The target is a bacterial PIN domain-containing nucleotide-binding protein.

Target sequence: MPVPASSPPTSMPAGGSGTRLASFPRPVSDAVVIDTNLVFSALVSRRARLRELLLTEPGLRLLCPRFLFVELFKHKERIVRATELPEEELLEFLNALLTRVEFVDEAAIPMGTWVEARRLCRETDENDIAFIALALHLKCRLWSGDEELKRGLLDKGFNAFYEA

Starting binder: DEEEEEEIEKSLAEFREKALEIKERLGDDEDKMTESLRELIVEVLEQTENEELKERLGILVYDIFGPPAFVLYWRIRLRIERLRRRRRRRR

This is the structural model for those sequences.
């Protein structure tokens, strides 16, 4: 993502030696919150593309609330039954993913942000609220594999999506 | 309730103390550390049916030892739950 030229001084005179022309590219560290649906899709799918994107996208920080652990434990047998990966590959990916993801303690999120996240979410929102609240709190995009959730969020005015 | 939360916190604190001792004493020997951690996890999981404790224990294992231990914990949870289902079917 290039830095837009928010022009401070008129620092572009021809032949000038403007000290305000910092033309060095700045690294753009883009942080995204990934949701439960995206993680589960990566764990069960035969196709490797999503797993490769999650593990290897350079410059992208992956964030989750700690609530993801609750969902993983709740559904562990379902994941094992549904996965098209050999067990060893599933566990290697899970290890790599958990190393790649930065887990944020959502207990620090202000109550008002939780209230807004609840308003944005649909009727099944208790499982989604923590991910939305984290995205709102950190002003990050949401990377979700749940098209119905994304449609509902758009209808309520949330549009900060990351699309790979 | 407050009494259940106190029991959970006590169990987590005891686990944390023992787990950190394992990490300090055996951290240079991954095989022995892993086996001692496995024994500790099994001991705790066999003594409880409390789902909230088991969830928080998994998070604590991740916090202390990182992702490979979380995967170990996942495997142990599956094994114990399968054995408990087999015992219930055999009455």
């Amino acid at each position: 993502m290039p830095v837009p030229a928010s022009s401070p001084p008129t620092s572009m005179p021809a032949g000038g030696s403007g000290t305000r022309l910092a033309s060095f590219p700045r690294p753009v560290s883009d942080a995204v919150v990934i949701d439960t649906n995206l993680v589960f899709s990566a764990l069960v799918s035969r196709r490797a593309r999503l797993r490769e994107l999650l593990l290897t996208e350079p410059g992208l920080r992956l964030l989750c609330p700690r609530f993801l652990f609750v969902e993983l434990f709740k559904h562990k047998e379902r994941i094992v039954r549904a996965t098209e990966l050999p067990e060893e590959e599933l566990l290697e990916f899970l290890n790599a993913l958990l190393t790649r993801v930065e887990f944020v303690d959502e207990a620090a999120i202000p109550m008002g942000t939780w209230v807004e996240a609840r308003r944005l979410c649909r009727e099944t929102d208790e499982n989604d609220i923590a991910f939305i609240a984290l995205a709102l709190h950190l002003k990050c995009r949401l990377w979700s594999g749940d098209e119905e959730l994304k449609r509902g969020l758009l209808d309520k005015g949330f549009n900060a999506f990351y699309e790979a | 309730d407050e009494e259940e939360e106190e029991e959970i916190e006590k169990s987590l604190a005891e686990f944390r103390e023992k787990a950190l001792e394992i990490k300090e004493r055996l951290g240079d020997d991954e095989d022995k550390m892993t086996e001692s951690l496995r024994e500790l996890i099994v001991e705790v999981l066999e003594q409880t049916e409390n789902e909230e404790l088991k969830e928080r224990l998994g998070i604590l294992v991740y916090d202390i030892f990182g992702p490979p231990a979380f995967v170990l914990y996942w495997r142990i949870r599956l094994r114990i739950e399968r054995l408990r289902r087999r015992r219930r079917r055999r009455r």

All structures and binding effects described here are computed, not measured.

The first step mutates binder glutamate 51 to glutamine, phenylalanine 70 to tyrosine and arginine 75 to lysine, and scores below the starting design, which remains the incumbent. Lys75 still touches target Leu91 but lacks arginine's salt bridge to target Glu88. Tyr70 gains a hydrogen bond to the backbone of target Phe69 and loses target Leu72, while position 51 has no lasting contact. The lost bridge may contribute, but the mutations cannot be separated.

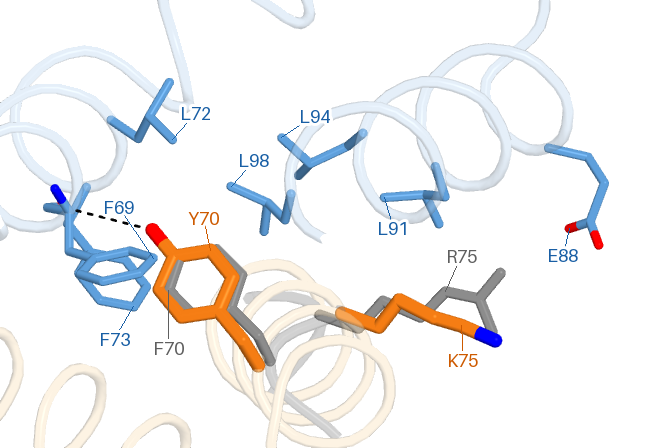
Phenylalanine 70 to tyrosine and arginine 75 to lysine, with old side chains gray, new ones orange, and target residues including Phe69, Glu88 and Leu91 blue. These views use one predicted model apiece and draw its polar contacts as dashes; a bond that most other predictions lack is treated as absent in the text.

Mutating binder isoleucine 59 to phenylalanine lowers predicted affinity. The ring keeps isoleucine's contact with target Phe69 and also reaches target Arg66, but binder Val71 loses target Leu94. Extra bulk on helix 3 may disturb how helix 4 sits.

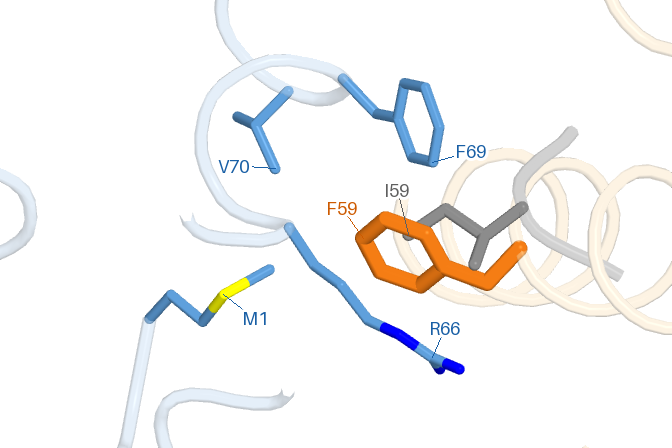
Isoleucine 59 to phenylalanine, beside target Arg66, Phe69 and Val70.

With aspartate 63 to lysine, phenylalanine 70 to alanine and tyrosine 73 to phenylalanine, the binder scores far below the incumbent and cannot be placed reliably. In the incumbent, Asp63 pairs with target Arg66, and Phe70 lies against target Phe69, Leu72, Phe73 and Leu98. Reversing that charge and removing that ring are both plausible costs.

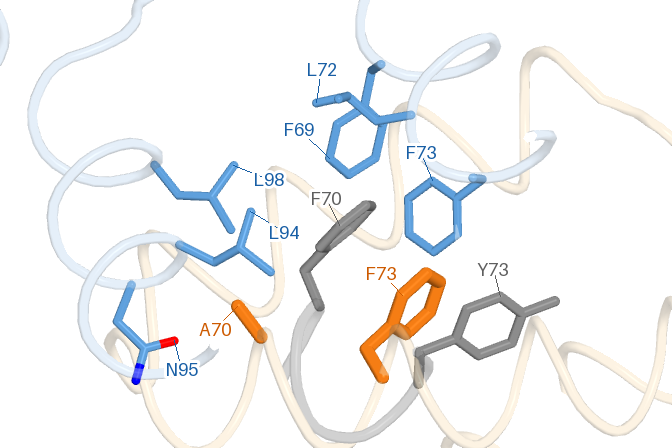
Phenylalanine 70 to alanine and tyrosine 73 to phenylalanine, near target Phe69, Phe73 and Leu98.

The next step combines binder proline 67 to histidine, tyrosine 73 to asparagine and arginine 75 to lysine, and is predicted to bind far worse. Its placement is uncertain, leaving only the old contacts as clues. Binder Pro67 fits against target Asn95, Leu98 and Thr99, where histidine may be too large, and asparagine gives up the ring that meets target Phe73.

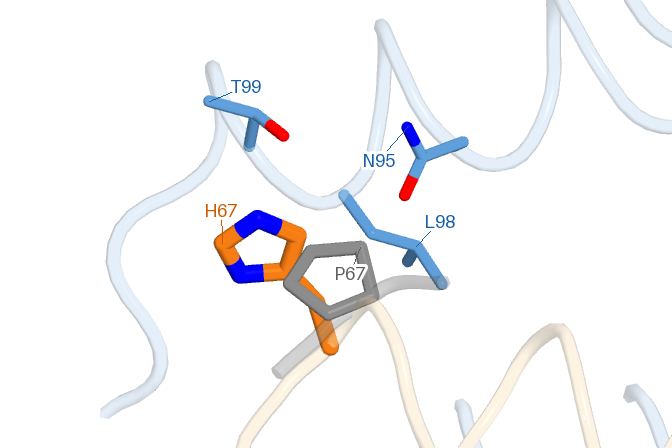
Proline 67 to histidine, beside target Asn95, Leu98 and Thr99.

Binder valine 71 to proline, tyrosine 73 to isoleucine and leucine 78 to tryptophan are together expected to hurt greatly. No dependable complex emerges. The incumbent's Val71 rests on target Leu91, Leu94 and Asn95, and a proline here could distort helix 4, although the other mutations may share the blame.

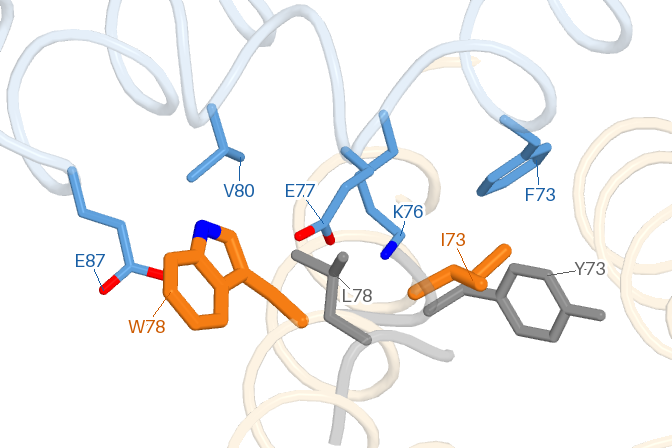
Leucine 78 to tryptophan and tyrosine 73 to isoleucine, near target Phe73, Lys76 and Glu77.

Changing binder proline 67 to glutamine, proline 68 to valine and arginine 75 to histidine gives much lower predicted affinity, with no clear binding geometry. Both prolines touch target Asn95 in the incumbent and may shape the start of helix 4. Histidine, short and mostly neutral, is also unlikely to reproduce arginine's bridge to target Glu88.

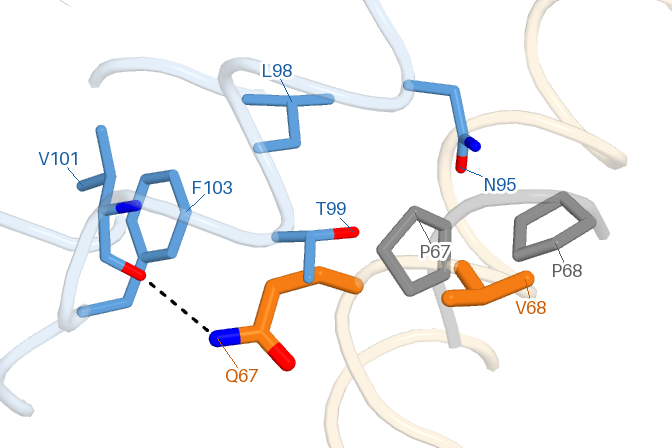
Proline 67 to glutamine and proline 68 to valine, near target Asn95, Leu98 and Thr99.

Binder tryptophan 74 to leucine scores about level with the incumbent and is not kept. Tryptophan touches target Leu72, Lys76 and Leu94, whereas leucine meets target Phe73 and Lys76. Binder Phe70 loses target Leu72, but binder Glu55 settles against target Phe73, binder Leu78 moves from target Glu77 to Val80, and binder Arg82 pairs with target Glu87. These gains may offset the smaller side chain.

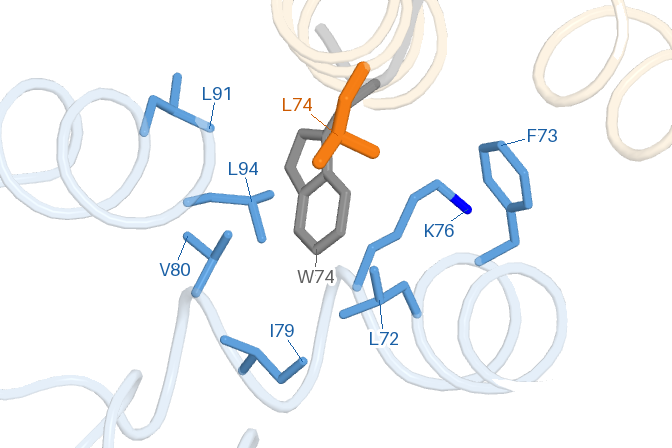
Tryptophan 74 to leucine, among target Leu72, Phe73, Lys76 and Leu94.

Lengthening binder aspartate 63 to glutamate gives a design predicted to bind more weakly. The salt bridge to target Arg66 survives, and binder Leu78 loses target Glu77. The contacts do not clearly explain the drop, though a longer, more flexible side chain may cost more to hold in place.

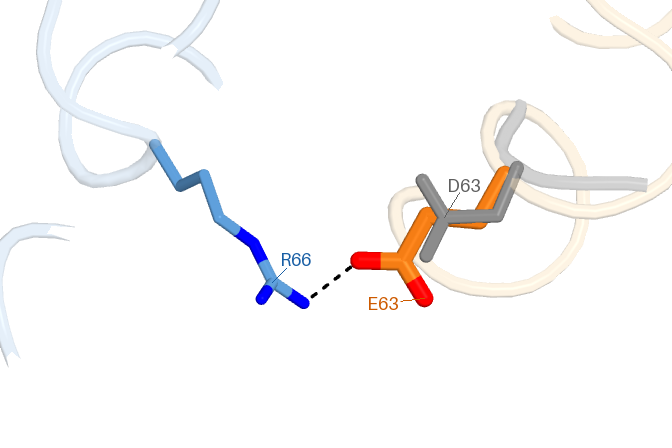
Aspartate 63 to glutamate, opposite target Arg66.

Binder glutamate 55 to methionine, tyrosine 62 to phenylalanine and phenylalanine 70 to tyrosine together score above the incumbent, and all are carried forward. Glu55 only grazes target Val70 and Phe73, whereas Met55 lies against both, a sensible match for a nonpolar patch. Phe62 keeps target Phe69 and Phe103 but gives up a hydrogen bond to the backbone of target Leu98. Tyr70 retains target Phe69 and Leu98 while leaving Leu72 and Phe73. Elsewhere, binder Arg77 reaches target Phe73, binder Leu78 trades target Glu77 for Val80, and binder Arg82 bridges to target Glu87. No single mutation can take the credit.

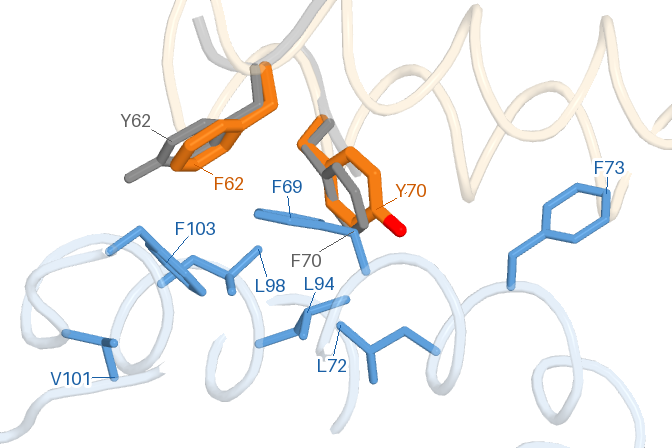
Phenylalanine 70 to tyrosine and tyrosine 62 to phenylalanine, near target Phe69, Leu98 and Phe103.

On the new incumbent, leucine 20 to glutamate, methionine 55 to alanine and tryptophan 74 to leucine make predicted affinity far lower, and the complex is left unresolved. Alanine probably uncovers target Val70 and Phe73, while a charge at binder position 20, away from the interface, could destabilize the fold. Leu74 is tolerated in the starting design but may behave differently here.

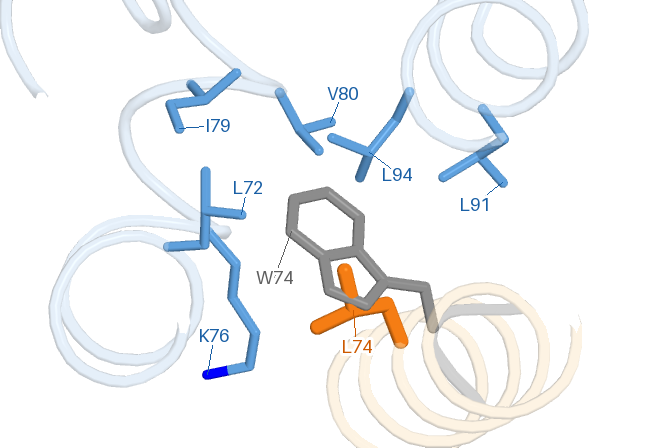
Tryptophan 74 to leucine, near target Leu72, Lys76, Leu91 and Leu94.

Binder tryptophan 74 to aspartate, on its own, scores far below the incumbent and yields no trustworthy placement. Tryptophan lies among target Leu72, Lys76, Leu91 and Leu94. Since leucine is tolerated earlier, the site appears to need a nonpolar side chain, and the nearby lysine seems unable to compensate for burying a carboxylate.

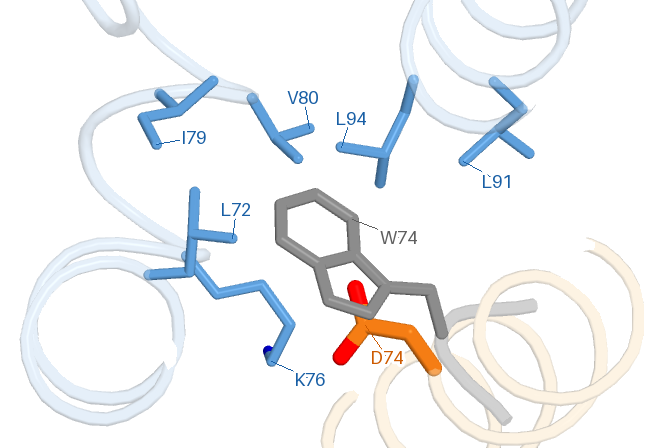
Tryptophan 74 to aspartate, laid onto the incumbent's pose among target Leu72, Lys76, Leu91 and Leu94.

A step with binder glutamate 51 to aspartate, phenylalanine 62 to isoleucine and tyrosine 70 to histidine is predicted to bind much worse. Ile62 keeps target Phe69 but exchanges target Phe103 for Phe73, which binder Asp51 and Arg77 no longer touch. His70 sits among target Phe69, Leu72, Phe73 and Leu98, and binder Pro67 shifts from target Thr99 to Phe69 and Phe103. Contacts remain plentiful, so the cost may lie in losing the ring at 62 or putting polar histidine in oily surroundings.

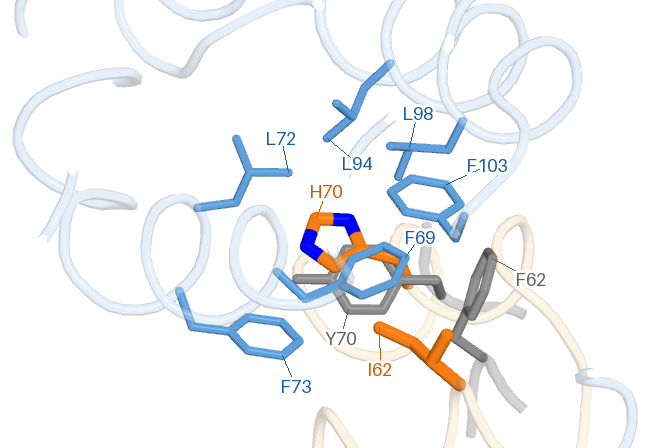
Tyrosine 70 to histidine and phenylalanine 62 to isoleucine, near target Phe69, Phe73, Leu98 and Phe103.

Mutating binder glutamate 51 to lysine, proline 67 to phenylalanine and arginine 75 to glutamine is expected to hurt severely. The new contacts cannot be read with confidence. A large ring may not fit where Pro67 meets target Leu98 and Thr99, though this mutation is not isolated.

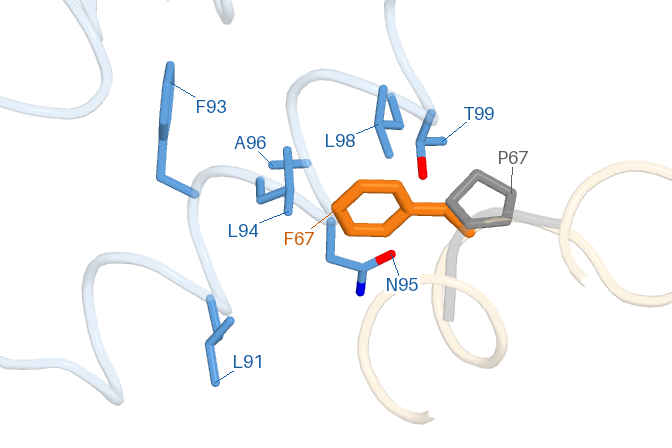
Proline 67 to phenylalanine, laid onto the incumbent's pose near target Asn95, Leu98 and Thr99.

With glutamate 39 to lysine, the binder is predicted to bind more tightly and becomes the incumbent. Position 39 is on helix 2, and neither side chain makes lasting contact with the target, so the contacts do not explain the gain.

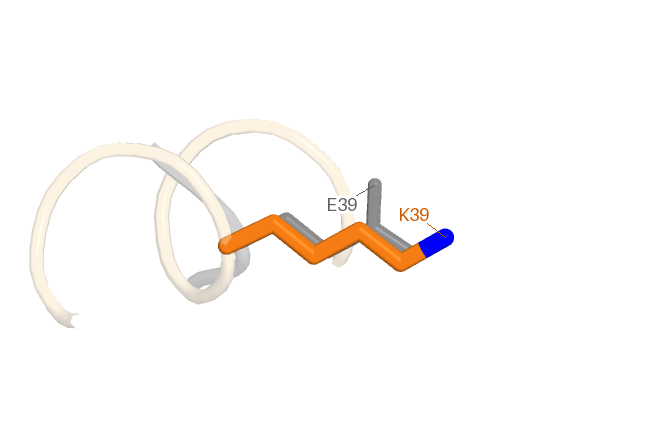
Glutamate 39 to lysine, with no target residue close enough to draw.

Binder arginine 77 to leucine raises predicted affinity and is kept. Both side chains lie against target Phe73 and Lys76, but arginine brings a positive charge close to that lysine. Leucine probably relieves the repulsion while preserving the packing. The gain comes even though binder Trp74 loses target Ile79 and binder Leu78 loses target Lys76.

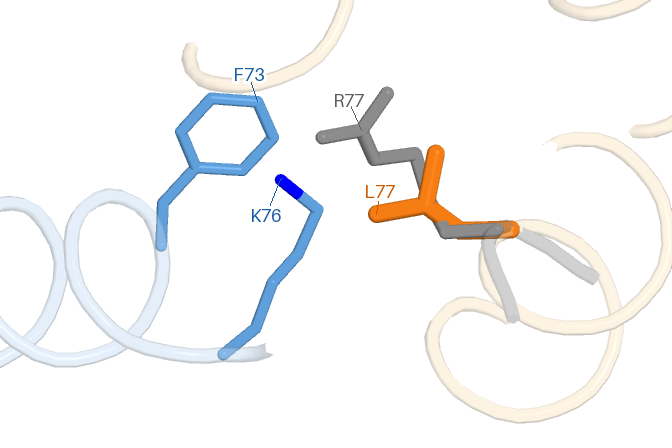
Arginine 77 to leucine, beside target Phe73 and Lys76.

Shortening binder glutamate 52 to aspartate leaves predicted affinity about the same, and the incumbent stays. Neither side chain at this helix 3 position engages the target consistently.

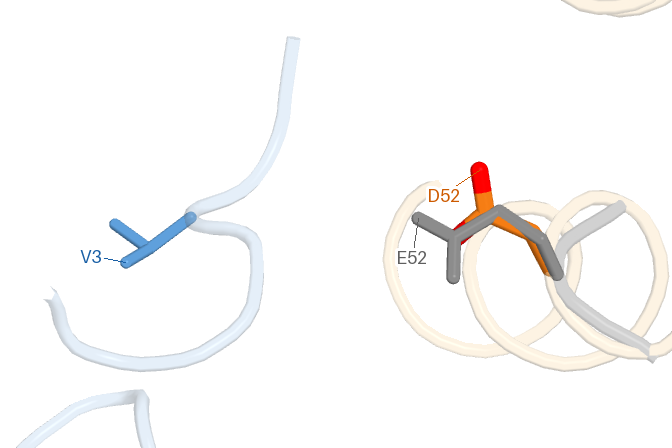
Glutamate 52 to aspartate, with target Val3.

Binder lysine 54 to glutamine, phenylalanine 62 to lysine and leucine 77 to phenylalanine score far below the incumbent. Gln54 still touches target Phe73, and Phe77 keeps target Phe73 and Lys76. Lys62, however, loses target Phe103 and puts a positive charge near target Arg66, a likely penalty. Binder Glu51 also leaves target Phe73, and binder Glu81 loses its salt bridge to target Lys76.

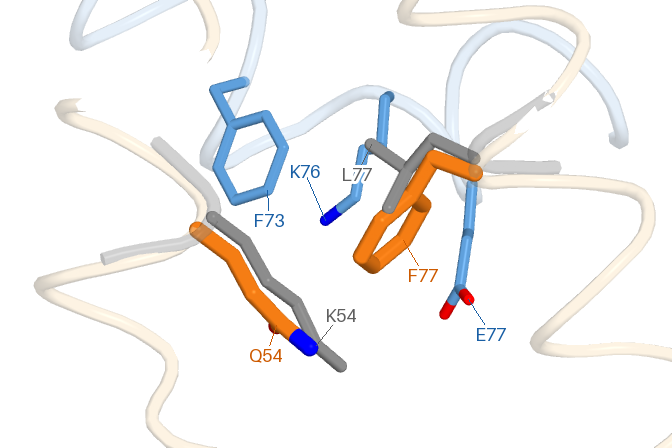
Leucine 77 to phenylalanine and lysine 54 to glutamine, near target Phe73, Lys76 and Glu77.

Binder arginine 75 to glutamine is predicted to bind about as well as the incumbent and is not adopted. Both side chains touch target Leu91, while binder Trp74 swaps target Leu72 for Ile79. Arg75 no longer bridges to target Glu88 in this incumbent, which may be why its charge is dispensable.

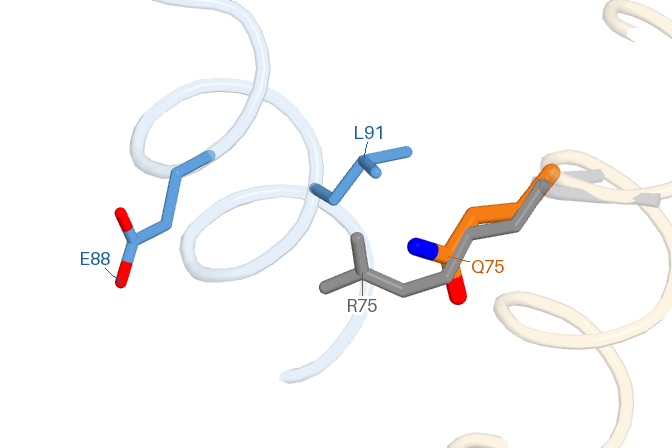
Arginine 75 to glutamine, beside target Glu88 and Leu91.

The best design overall scores far above the start and has a confidently predicted interface. It carries glutamate 39 to lysine, glutamate 55 to methionine, tyrosine 62 to phenylalanine, phenylalanine 70 to tyrosine and arginine 77 to leucine.

Final binder: DEEEEEEIEKSLAEFREKALEIKERLGDDEDKMTESLRKLIVEVLEQTENEELKMRLGILVFDIFGPPAYVLYWRILLRIERLRRRRRRRR

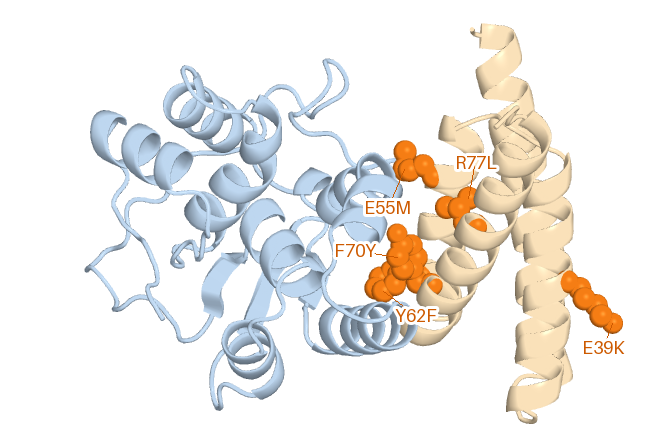
The final complex, with the target pale blue, the binder pale orange and side chains that differ from the start as orange spheres.

The predictions favor a binder whose helices 3 and 4 cover the target's nonpolar surface around Phe69, Phe73, Leu94 and Leu98. On the binder, that means phenylalanine or tyrosine at 62 and 70, isoleucine rather than phenylalanine at 59, and a sizeable hydrophobic side chain at 74. Met55, Pro67 and Val71 also belong to the favored interface, though they are only ever changed alongside other residues. At the edges, the predictions favor matching the target's charges: a short acid at 63 for target Arg66, neutral leucine at 77 and glutamate at 81 near target Lys76, and arginine at 82 for target Glu87. They disfavor aspartate at 74 and positive charge at 77. With less certainty, because the evidence comes from combined mutations, they also argue against lysine facing target Arg66, alanine or histidine at 70, larger residues at 67, and proline at 71.